# Reading an Interface Swap by Swap: A Nanobody on a Heavy Metal Transporter Domain

The target is a heavy metal transporter from Bacillota, or possibly one domain of it. The binder is a nanobody, and both chains are numbered sequentially from their first residue.

Target: MKMVFILNGLDCANCANNLENIINKVEGINSCTINFMTNKLFLDIENEEILEKIIKICNNFEDGVYLKRIA

Starting nanobody: QVQLQESGGGLVQAGGSLRLSCAASGTSSSYWGMGWYRQAPGKEREFVAAIILGEITIYADSVKGRFTISRDNAKNTVYLQMNSLKPEDTAVYYCAVSLSGRSINGGEYYWGQGTQVTVSS

The predicted pose of the binder on its target:
């Protein structure tokens, strides 16, 4: 299942890389790519149950960080 | 001001098992992540496993299927069950707690003093 999100609130490229690495270690992730320059998160997951875990990780990564689905 | 107390390290034959424990105390709040890193002689400290937001488990590829991270119901203690141990698992294992996602994988962590795990062939 492929999805695209706007990832709000990240303030550094290294933080985006850390978040990307965390998400890619979650069971059921096929791929996750964060483009810091466009604030986009591209997600490919095995099933919809994984999505709630990824949203939780992003929304709680640090204050002010959250996802908005656009595709 | 978080204090971490590790236990369970030791010497074990290849193919054996060990169970590490880490108890967190001090200023209590919800931890973003709690888990384990390890450092072998002459190498950089590397990620092993963590529980994120109290429920989401993540593992390094090198330990998937062999190691299992878990926590107690009070959320103050994590365990690392290490099965099918190999000599390359020999390292000092450090418990780590992060207060935000920003600090996992090399950010701001509280660290234990480490416990030695030695796997002989």
């Amino acid at each position: 299942m492929k999805m695209v999100f706007i990832l709000n609130g990240l303030d550094c490229a290294n933080c985006a890389n850390n978040l990307e690495n965390i998400i890619n270690k979650v069971e059921g992730i096929n791929s996750c790519t964060i483009n810091f320059m466009t604030n986009k998160l591209f997600l490919d997951i095995e099933n919809e149950e994984i999505l709630e875990k990824i949203i939780k990780i992003c929304n709680n990564f640090e204050d002010g960080v959250y996802l908005k689905r656009i595709a | 001001q978080v204090q971490l107390q590790e236990s369970g390290g030791g010497l074990v034959q290849a193919g054996g098992s060990l169970r590490l424990s880490c108890a967190a105390s001090g200023t209590s709040s919800s931890y973003w992540g709690m888990g384990w890193y390890r450092q072998a002689p002459g190498k950089e400290r590397e990620f092993v496993a963590a529980i994120i937001l109290g429920e989401i488990t993540i593992y390094a590829d090198s330990v998937k299927g062999r190691f299992t991270i878990s926590r107690d119901n009070a959320k103050n203690t994590v365990y690392l069950q290490m099965n099918s141990l190999k000599p390359e698992d020999t390292a000092v294992y450090y418990c780590a707690v992060s207060l935000s996602g920003r600090s996992i994988n090399g950010g701001e962590y509280y660290w234990g003093q480490g416990t030695q795990v030695t796997v002989s062939s």

The site on the target is a greasy patch with charged edges. Ile22, Ile57 and Phe61 supply most of the nonpolar surface, with Asn60 among them. Lys25, Lys53 and Lys56 bring positive charge, while Asp11 and Glu62 bring negative charge near Cys15. Cys12 and Cys15 belong to a CxxC motif, which domains of this kind typically use to hold metal.

In the starting nanobody, Trp32 of CDR1 covers Ile22, Ile57, Asn60 and Phe61, and its side chain hydrogen-bonds to the backbone of Asn60. In CDR2, Leu53, Ile56 and Ile58 lie along the lysine side, where Glu55 forms a salt bridge with Lys56. In CDR3, Arg102 pairs with Asp11 and Glu62, Gly101 shares a backbone-to-backbone hydrogen bond with Phe61, and Ile104 touches Ile22. Phe47, from the framework, rests on Lys25.

All structures and effects below are computed, not measured: each effect is a structure prediction model's judgment of the interface. Each mutant is compared with the reference, meaning the best design so far.

## 1. Ile104Leu

The swap replaces one CDR3 aliphatic side chain with another. The mutant is about as likely to bind as the reference, by the model, so the reference stays as it was. Ile104 touches the target's Ile22, and so does Leu104. The two side chains are similar in size and greasiness, which probably explains the tie.

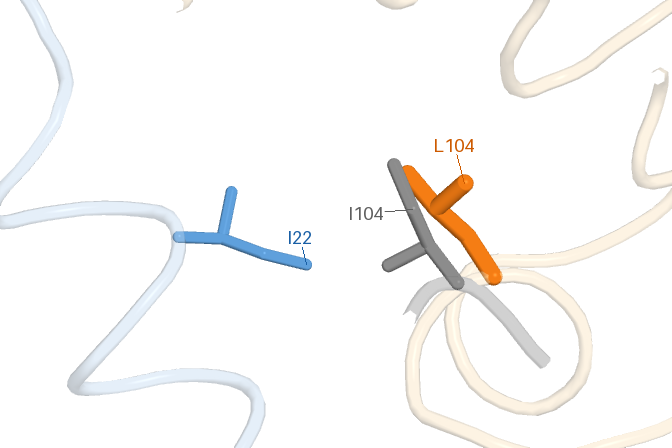
Close-up of Ile104Leu beside the target's Ile22, with the old side chain in gray, the new one in orange and the target in blue. In every panel, a dashed line is a polar contact in that particular model; only those that persist from model to model count as bonds in the text.

## 2. Ile52Leu/Leu53Pro

Two neighbors in CDR2 change together. By the model, this mutant is less likely to bind, and the reference is kept. Leu52 now rests on Ile57, which Ile52 only grazed. Pro53 keeps Asn60 but gives up Lys56 and Ile57, and Glu55 loses its salt bridge with Lys56. Proline's smaller side chain may cover too little here, though the pair cannot be separated.

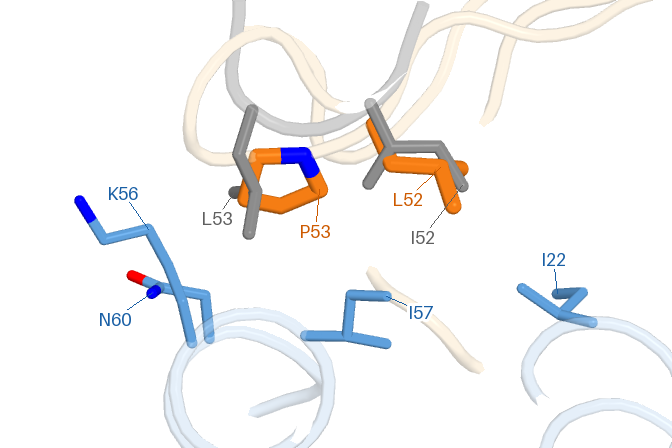
Close-up of Leu53Pro and Ile52Leu near the target's Ile22, Lys56, Ile57 and Asn60.

## 3. Leu53Phe/Ile58Val

One CDR2 side chain grows and another shrinks. The mutant is far less likely to bind, by the model, and is not carried forward. In the reference, Leu53 lies on Lys56, Ile57 and Asn60, while Ile58 covers Lys25 and Val26. For the mutant, the model does not settle on a trustworthy placement, so there are no new contacts to interpret and no way to divide the blame.

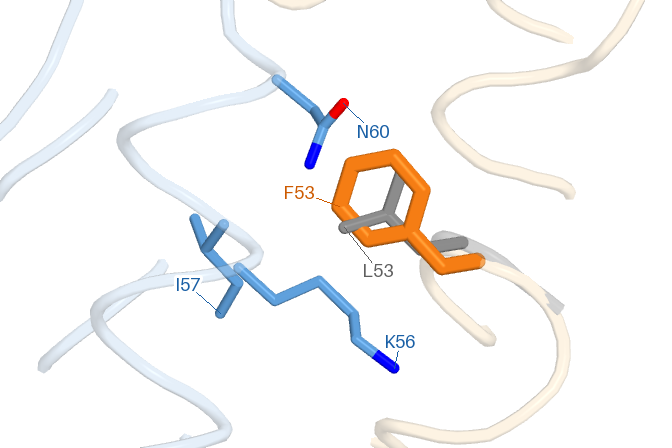
Close-up of Leu53Phe near the target's Lys56, Ile57 and Asn60.

## 4. Ile104Phe

The CDR3 position from the first mutant now receives an aromatic ring. This mutant is more likely to bind than the reference, by the model, and becomes the new reference. The listed partner is unchanged: Phe104 sits against Ile22, as Ile104 did. A likely reason is that the larger ring offers Ile22 more nonpolar surface, which leucine could not.

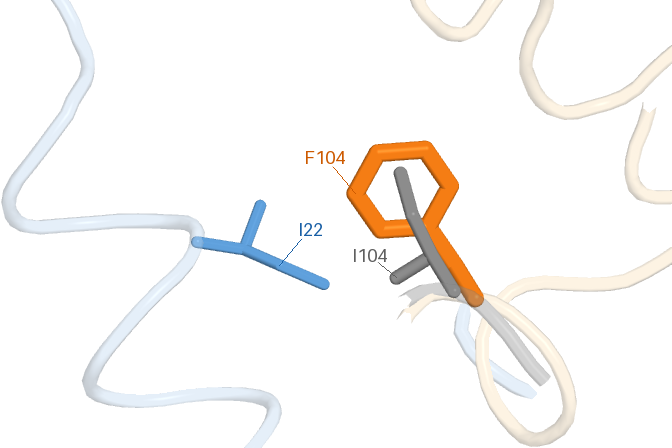
Close-up of Ile104Phe beside the target's Ile22.

## 5. Thr57Gln/Arg102Tyr

A CDR2 swap joins one that removes a positive charge from CDR3. The model sees no real change in the likelihood of binding, and the reference stays. Gln57, like Thr57, only grazes the target. Tyr102 touches Glu62 but loses both of Arg102's salt bridges, to Asp11 and Glu62, and its contact with Cys15. The backbone hydrogen bonds from residues 101 and 102 to Phe61 also go, while Tyr59 gains one to Lys25. The contacts do not show clearly what offsets such losses.

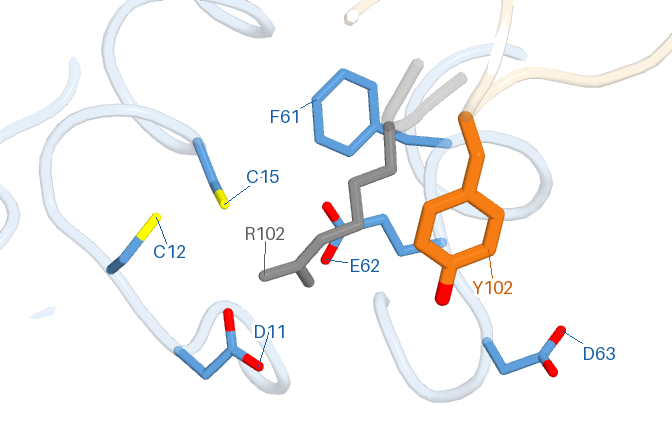
Close-up of Arg102Tyr near the target's Asp11, Cys12, Cys15, Phe61, Glu62 and Asp63.

## 6. Ser100Thr/Tyr109Met

Both swaps are in CDR3. Together they make the mutant more likely to bind, by the model, and both are carried into the new reference. Thr100 merely brushes Phe61, as Ser100 did, and residue 109 has no steady contact before or after. Elsewhere, Arg102 now lies against Phe61, while Leu53 loses Ile57. These small shifts do not explain the gain, and neither swap can claim it alone.

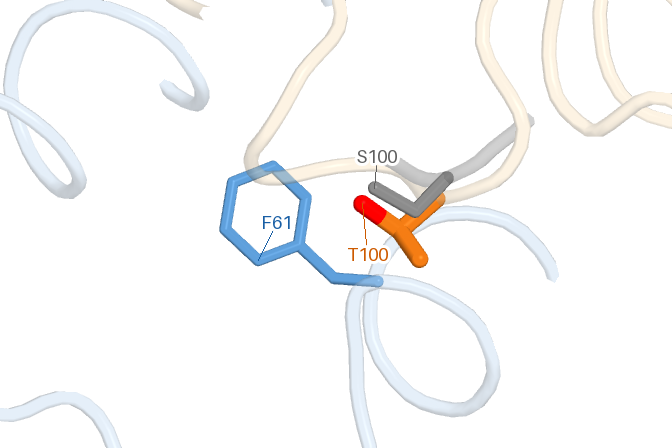
Close-up of Ser100Thr near the target's Phe61.

## 7. Gly54Phe/Asn105Gly

A bulky ring enters CDR2 as a side chain leaves CDR3. The mutant is level with the reference in likelihood of binding, by the model, and the reference stands. Phe54 finds no steady partner, just like Gly54, and Gly105 drops a faint touch on Asn18. Ile52 and Leu53 both gain Ile57, while Glu55 no longer rests against Lys56. With little changed at the swapped positions, a tie is unsurprising.

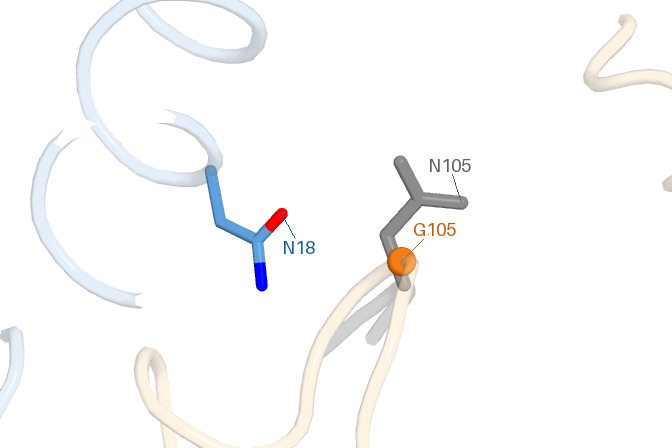
Close-up of Asn105Gly near the target's Asn18.

## 8. Ser30Asn/Trp32Phe

Both swaps fall in CDR1, one of them at the large central tryptophan. By the model, the likelihood of binding hardly moves, and the reference is retained. Residue 30 has no steady contact either way. Phe32 still covers Ile22 and Phe61 and adds Asn60, but loses Ile57 and the hydrogen bond to Asn60's backbone. Arg102 also leaves Phe61. Phenylalanine is still aromatic and nonpolar, which may be enough to hold the patch.

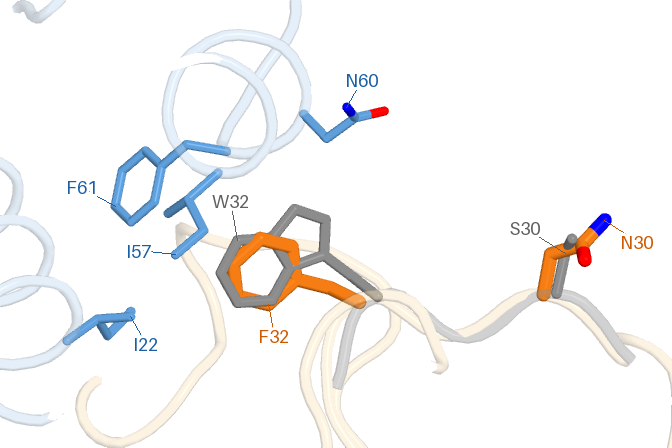
Close-up of Trp32Phe and Ser30Asn near the target's Ile22, Ile57, Asn60 and Phe61.

## 9. Trp32Phe/Gly54Phe

The same tryptophan swap now comes with the CDR2 phenylalanine from mutant 7. This combination is less likely to bind than the reference, by the model, and is dropped. Phe32 makes the same contacts as in mutant 8, and Phe54 again touches nothing steadily. Glu55 loses its packing against Lys56, and Arg102 leaves Phe61. Each swap came out level in other company, so the contacts do not say why this pairing falls behind.

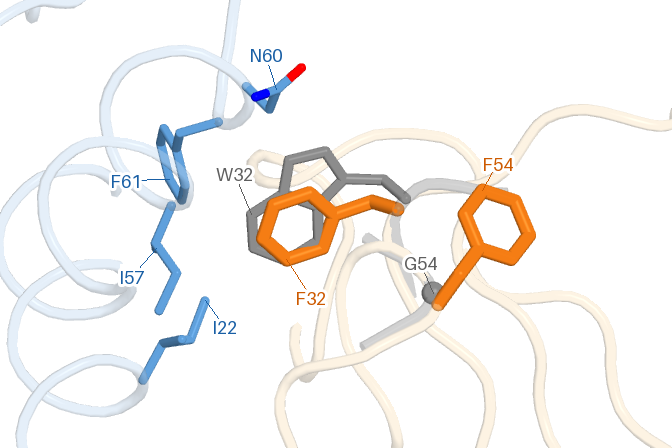
Close-up of Trp32Phe and Gly54Phe near the target's Ile22, Ile57, Asn60 and Phe61.

## 10. Gly101Phe/Arg102Tyr

Two adjacent CDR3 residues become aromatic. The mutant is less likely to bind, by the model, so the reference is unchanged. Phe101 reaches Asn18, Ile22 and Phe61, but the backbone hydrogen bond from Gly101 to Phe61 is gone. Tyr102 hydrogen-bonds to Glu62 without replacing the salt bridges. Ile52 and Leu53 gain Ile57, and Leu53's backbone hydrogen-bonds to Lys56, yet Trp32 loses both Ile57 and Phe61. The new ring may gain its contacts partly at Trp32's expense.

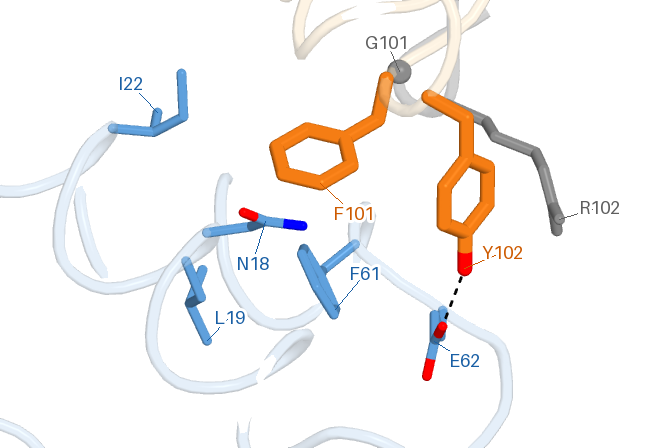
Close-up of Arg102Tyr and Gly101Phe, the old binder laid onto the new pose, near the target's Asn18, Leu19, Ile22, Phe61 and Glu62.

## 11. Arg102His

This single swap tests the CDR3 arginine by itself. The model finds the mutant less likely to bind, and arginine remains in the reference. His102 keeps the backbone hydrogen bond to Phe61, still touches Phe61 and Glu62, and hydrogen-bonds to Glu62. It loses both salt bridges and Cys15. Histidine is usually mostly uncharged at neutral pH, so it probably answers the two acids less well, although uncharged Tyr102 held level beside Gln57 in mutant 5.

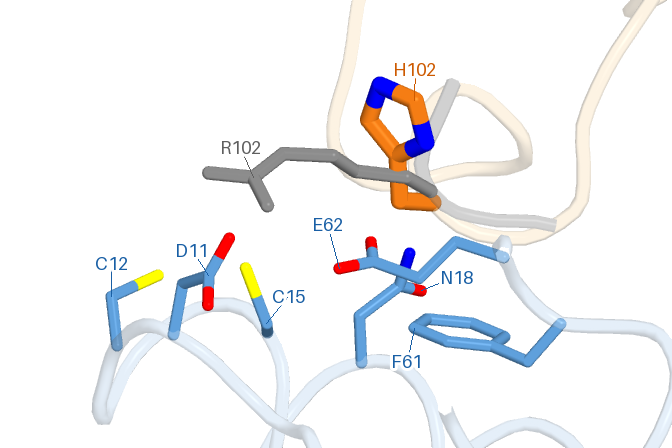
Close-up of Arg102His near the target's Asp11, Cys12, Cys15, Asn18, Phe61 and Glu62.

## 12. Leu53Asn/Ile56Pro

Two greasy CDR2 residues are replaced, one by a polar amide and one by proline. The mutant is far less likely to bind, by the model, and the reference stays. Leu53 had rested on Lys56 and Asn60, and Ile56 on Val26, Lys53 and Ile57. The mutant has no dependable predicted placement, so its contacts cannot be read. Losing nonpolar surface at both positions is a plausible cause, but neither can be singled out.

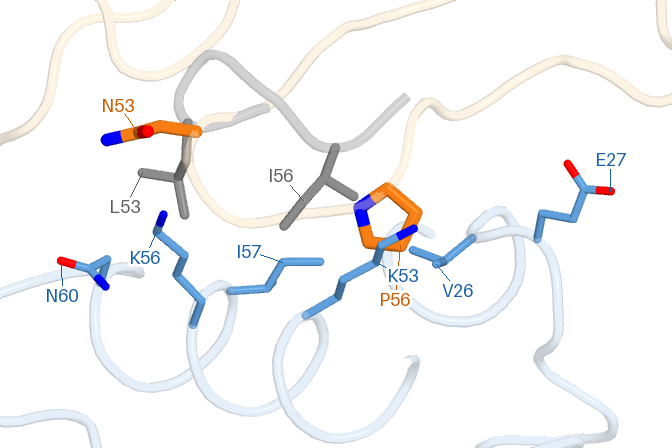
Close-up of Ile56Pro and Leu53Asn, the mutant laid onto the earlier design's pose, near the target's Val26, Glu27, Lys53, Lys56, Ile57 and Asn60.

## 13. Ile56Tyr/Gly101Leu

Larger side chains enter CDR2 and CDR3 together. By the model, binding becomes far less likely, and neither swap is kept. Tyr56 gains Lys56 but loses Val26. Leu101 covers Ile22, Ile57, Asn60 and Phe61, while Gly101's backbone hydrogen bond disappears. Trp32 loses Ile22, Ile57 and its hydrogen bond to Asn60's backbone. Leucine seems to take over surface that tryptophan had covered, so many new contacts need not mean a better interface.

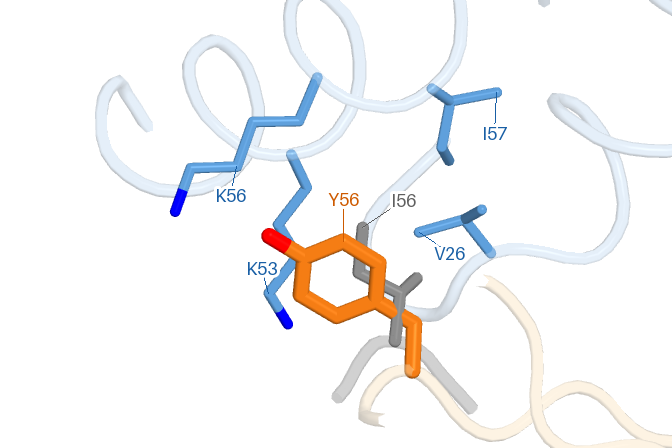
Close-up of Ile56Tyr near the target's Val26, Lys53, Lys56 and Ile57.

## 14. Ile58Asn

Here one CDR2 isoleucine becomes a polar amide, with nothing else altered. The mutant is far less likely to bind, by the model, and Ile58 stays. Asn58's side chain hydrogen-bonds to the backbone of Lys25 and still touches that residue, but Val26 is lost. The new hydrogen bond evidently does not compensate, probably because a polar side chain suits this nonpolar contact poorly.

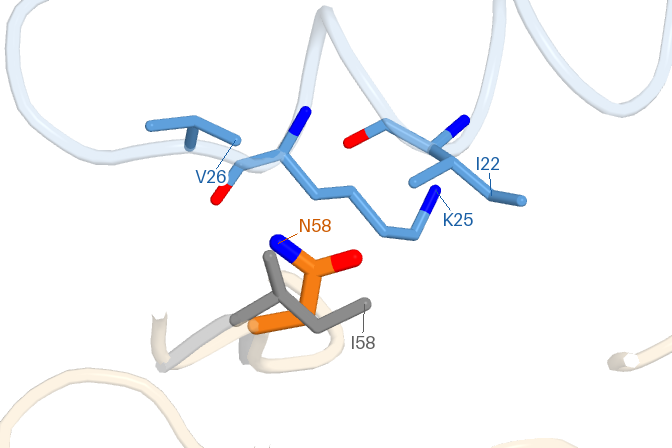
Close-up of Ile58Asn near the target's Ile22, Lys25 and Val26.

## 15. Ile58Tyr/Arg102Tyr

Tyrosine goes in at both ends of the interface. This mutant is far less likely to bind, by the model, and the reference is kept. Ile58 had covered Lys25 and Val26, while Arg102 had paired with Asp11 and Glu62. No reliable placement emerges for the mutant, so its contacts offer no explanation, and the two swaps remain entangled.

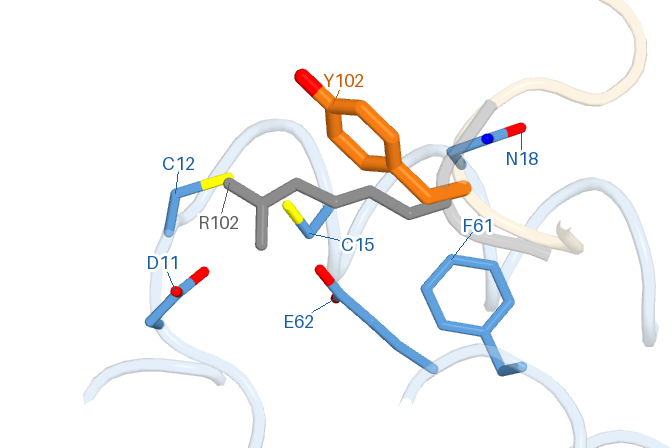
Close-up of Arg102Tyr near the target's Asp11, Cys12, Cys15, Asn18, Phe61 and Glu62.

## 16. Glu55Trp/Arg102Tyr

This time both swaps remove a charge. The mutant is less likely to bind than the reference, by the model, and is set aside. Trp55 rests on Lys53, whereas Glu55 had a salt bridge with Lys56. Tyr102 keeps Phe61 and Glu62 but forfeits its salt bridges and Cys15. Ile52 and Leu53 gain Ile57. Losing charge pairing on both sides of the patch may account for the drop.

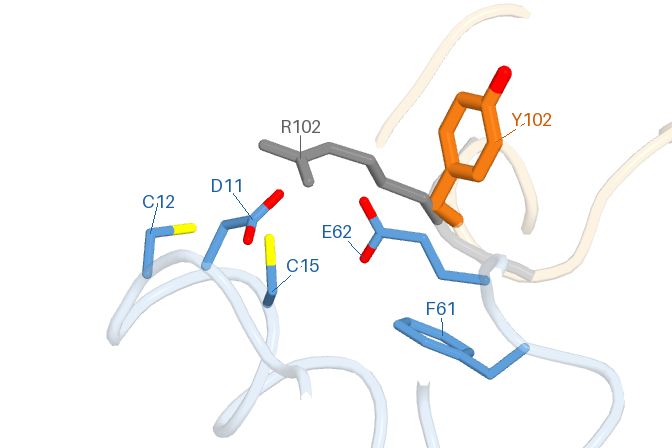
Close-up of Arg102Tyr near the target's Asp11, Cys12, Cys15, Phe61 and Glu62.

## 17. Trp32Tyr/Thr100Tyr

Tyrosine replaces the CDR1 tryptophan and a small CDR3 residue. By the model, the mutant is less likely to bind, so both originals remain. Tyr32 hydrogen-bonds to the backbone of Ile57 and covers Asn60 and Phe61, but it loses Ile22. Tyr100 only grazes Phe61, as Thr100 did, and Glu55 no longer packs against Lys56. Tyrosine's smaller, more polar side chain may suit the greasy patch less well, though Tyr100 could also contribute.

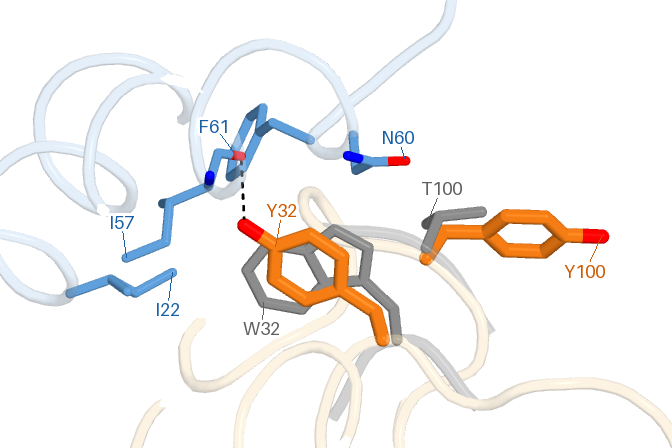
Close-up of Trp32Tyr and Thr100Tyr near the target's Ile22, Ile57, Asn60 and Phe61.

## 18. Gly101Asp/Arg102Lys

An acid replaces glycine, and one basic residue replaces another. The mutant is far less likely to bind, by the model, and the reference holds. Lys102 keeps the salt bridge with Glu62 but not the one with Asp11. Asp101 touches Asn60 and loses the backbone hydrogen bond to Phe61. Trp32 lets go of Ile57 and Phe61, and Phe104 of Ile22. Positive charge at 102 is evidently not sufficient when so much else is lost.

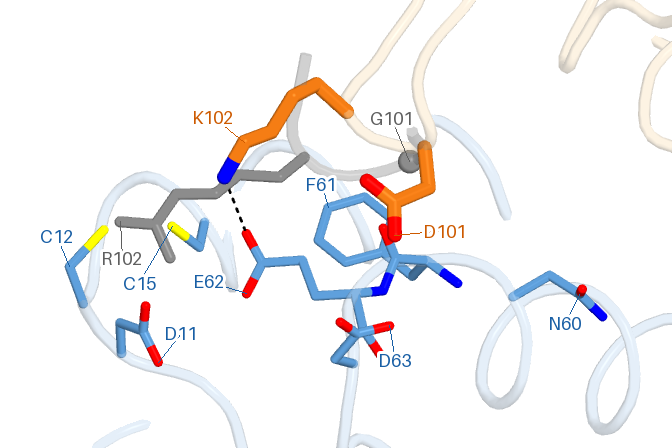
Close-up of Arg102Lys and Gly101Asp near the target's Asp11, Cys12, Cys15, Asn60, Phe61, Glu62 and Asp63.

## 19. Gly33Ala/Ser98Ala

Two small residues, in CDR1 and CDR3, become alanine. The mutant is more likely to bind, by the model, and both swaps enter the reference. Neither position steadily touches the target before or after. Ile52 gains Ile57, while Arg102 loses its backbone hydrogen bond and packing to Phe61 but keeps both salt bridges. The Ile52 contact also appears in several weaker mutants, so it cannot explain the gain. Nor can the two alanines be told apart.

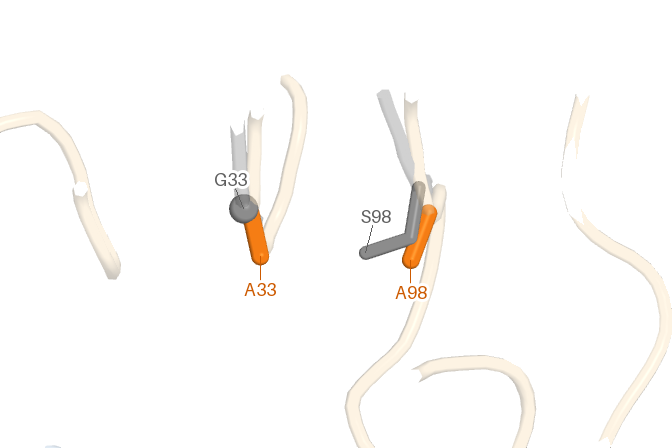
Close-up of Gly33Ala and Ser98Ala, with no target residue close enough to be drawn.

## The final design

The last reference is the overall best. It carries Ile104Phe, Ser100Thr/Tyr109Met and Gly33Ala/Ser98Ala, and is far more likely to bind than the starting nanobody, by the model.

Final nanobody: QVQLQESGGGLVQAGGSLRLSCAASGTSSSYWAMGWYRQAPGKEREFVAAIILGEITIYADSVKGRFTISRDNAKNTVYLQMNSLKPEDTAVYYCAVALTGRSFNGGEMYWGQGTQVTVSS

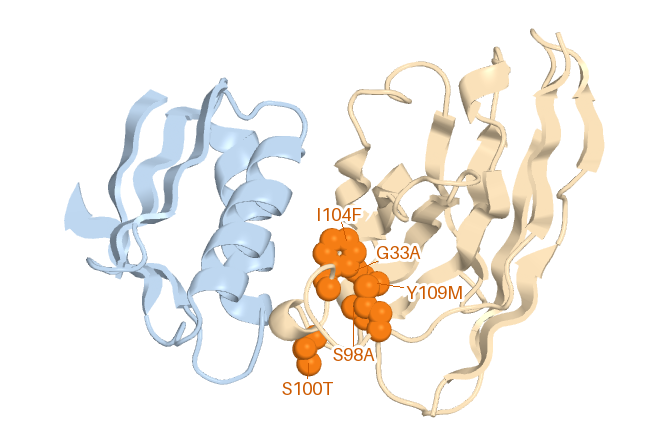
The whole final complex, with the target in pale blue, the binder in pale orange and the side chains that differ from the start as orange spheres.

## What this target wants from a binder

The predictions favor a greasy center with charged partners at its edges. At 104, a large aromatic side chain against the target's Ile22 is the clearest gain: phenylalanine helps, while leucine merely equals isoleucine. At 32, they favor a broad aromatic residue over Ile22, Ile57 and Phe61. Tryptophan is the safest choice, since phenylalanine is level in one pairing and worse in another, and tyrosine is worse in its only one.

Along CDR2, Ile58 should stay nonpolar against Lys25 and Val26; asparagine alone is strongly disfavored. Leu53 and Ile56 also look best left as they are, but every change there came with a partner. Glu55 suits Lys56 by charge, with the same caution.

In CDR3, arginine at 102 answers Asp11 and Glu62. Histidine alone is worse, and tyrosine ranges from level to far worse depending on its company. Gly101 is best left small: phenylalanine, leucine and aspartate all lose its backbone hydrogen bond to Phe61 and all do worse, though never as single swaps.

Two habits of reading follow. New contacts are not gains in themselves, especially when they displace Trp32. And swaps that never touch the target, such as those at 33 and 98, can still accompany an improvement that the contacts leave unexplained.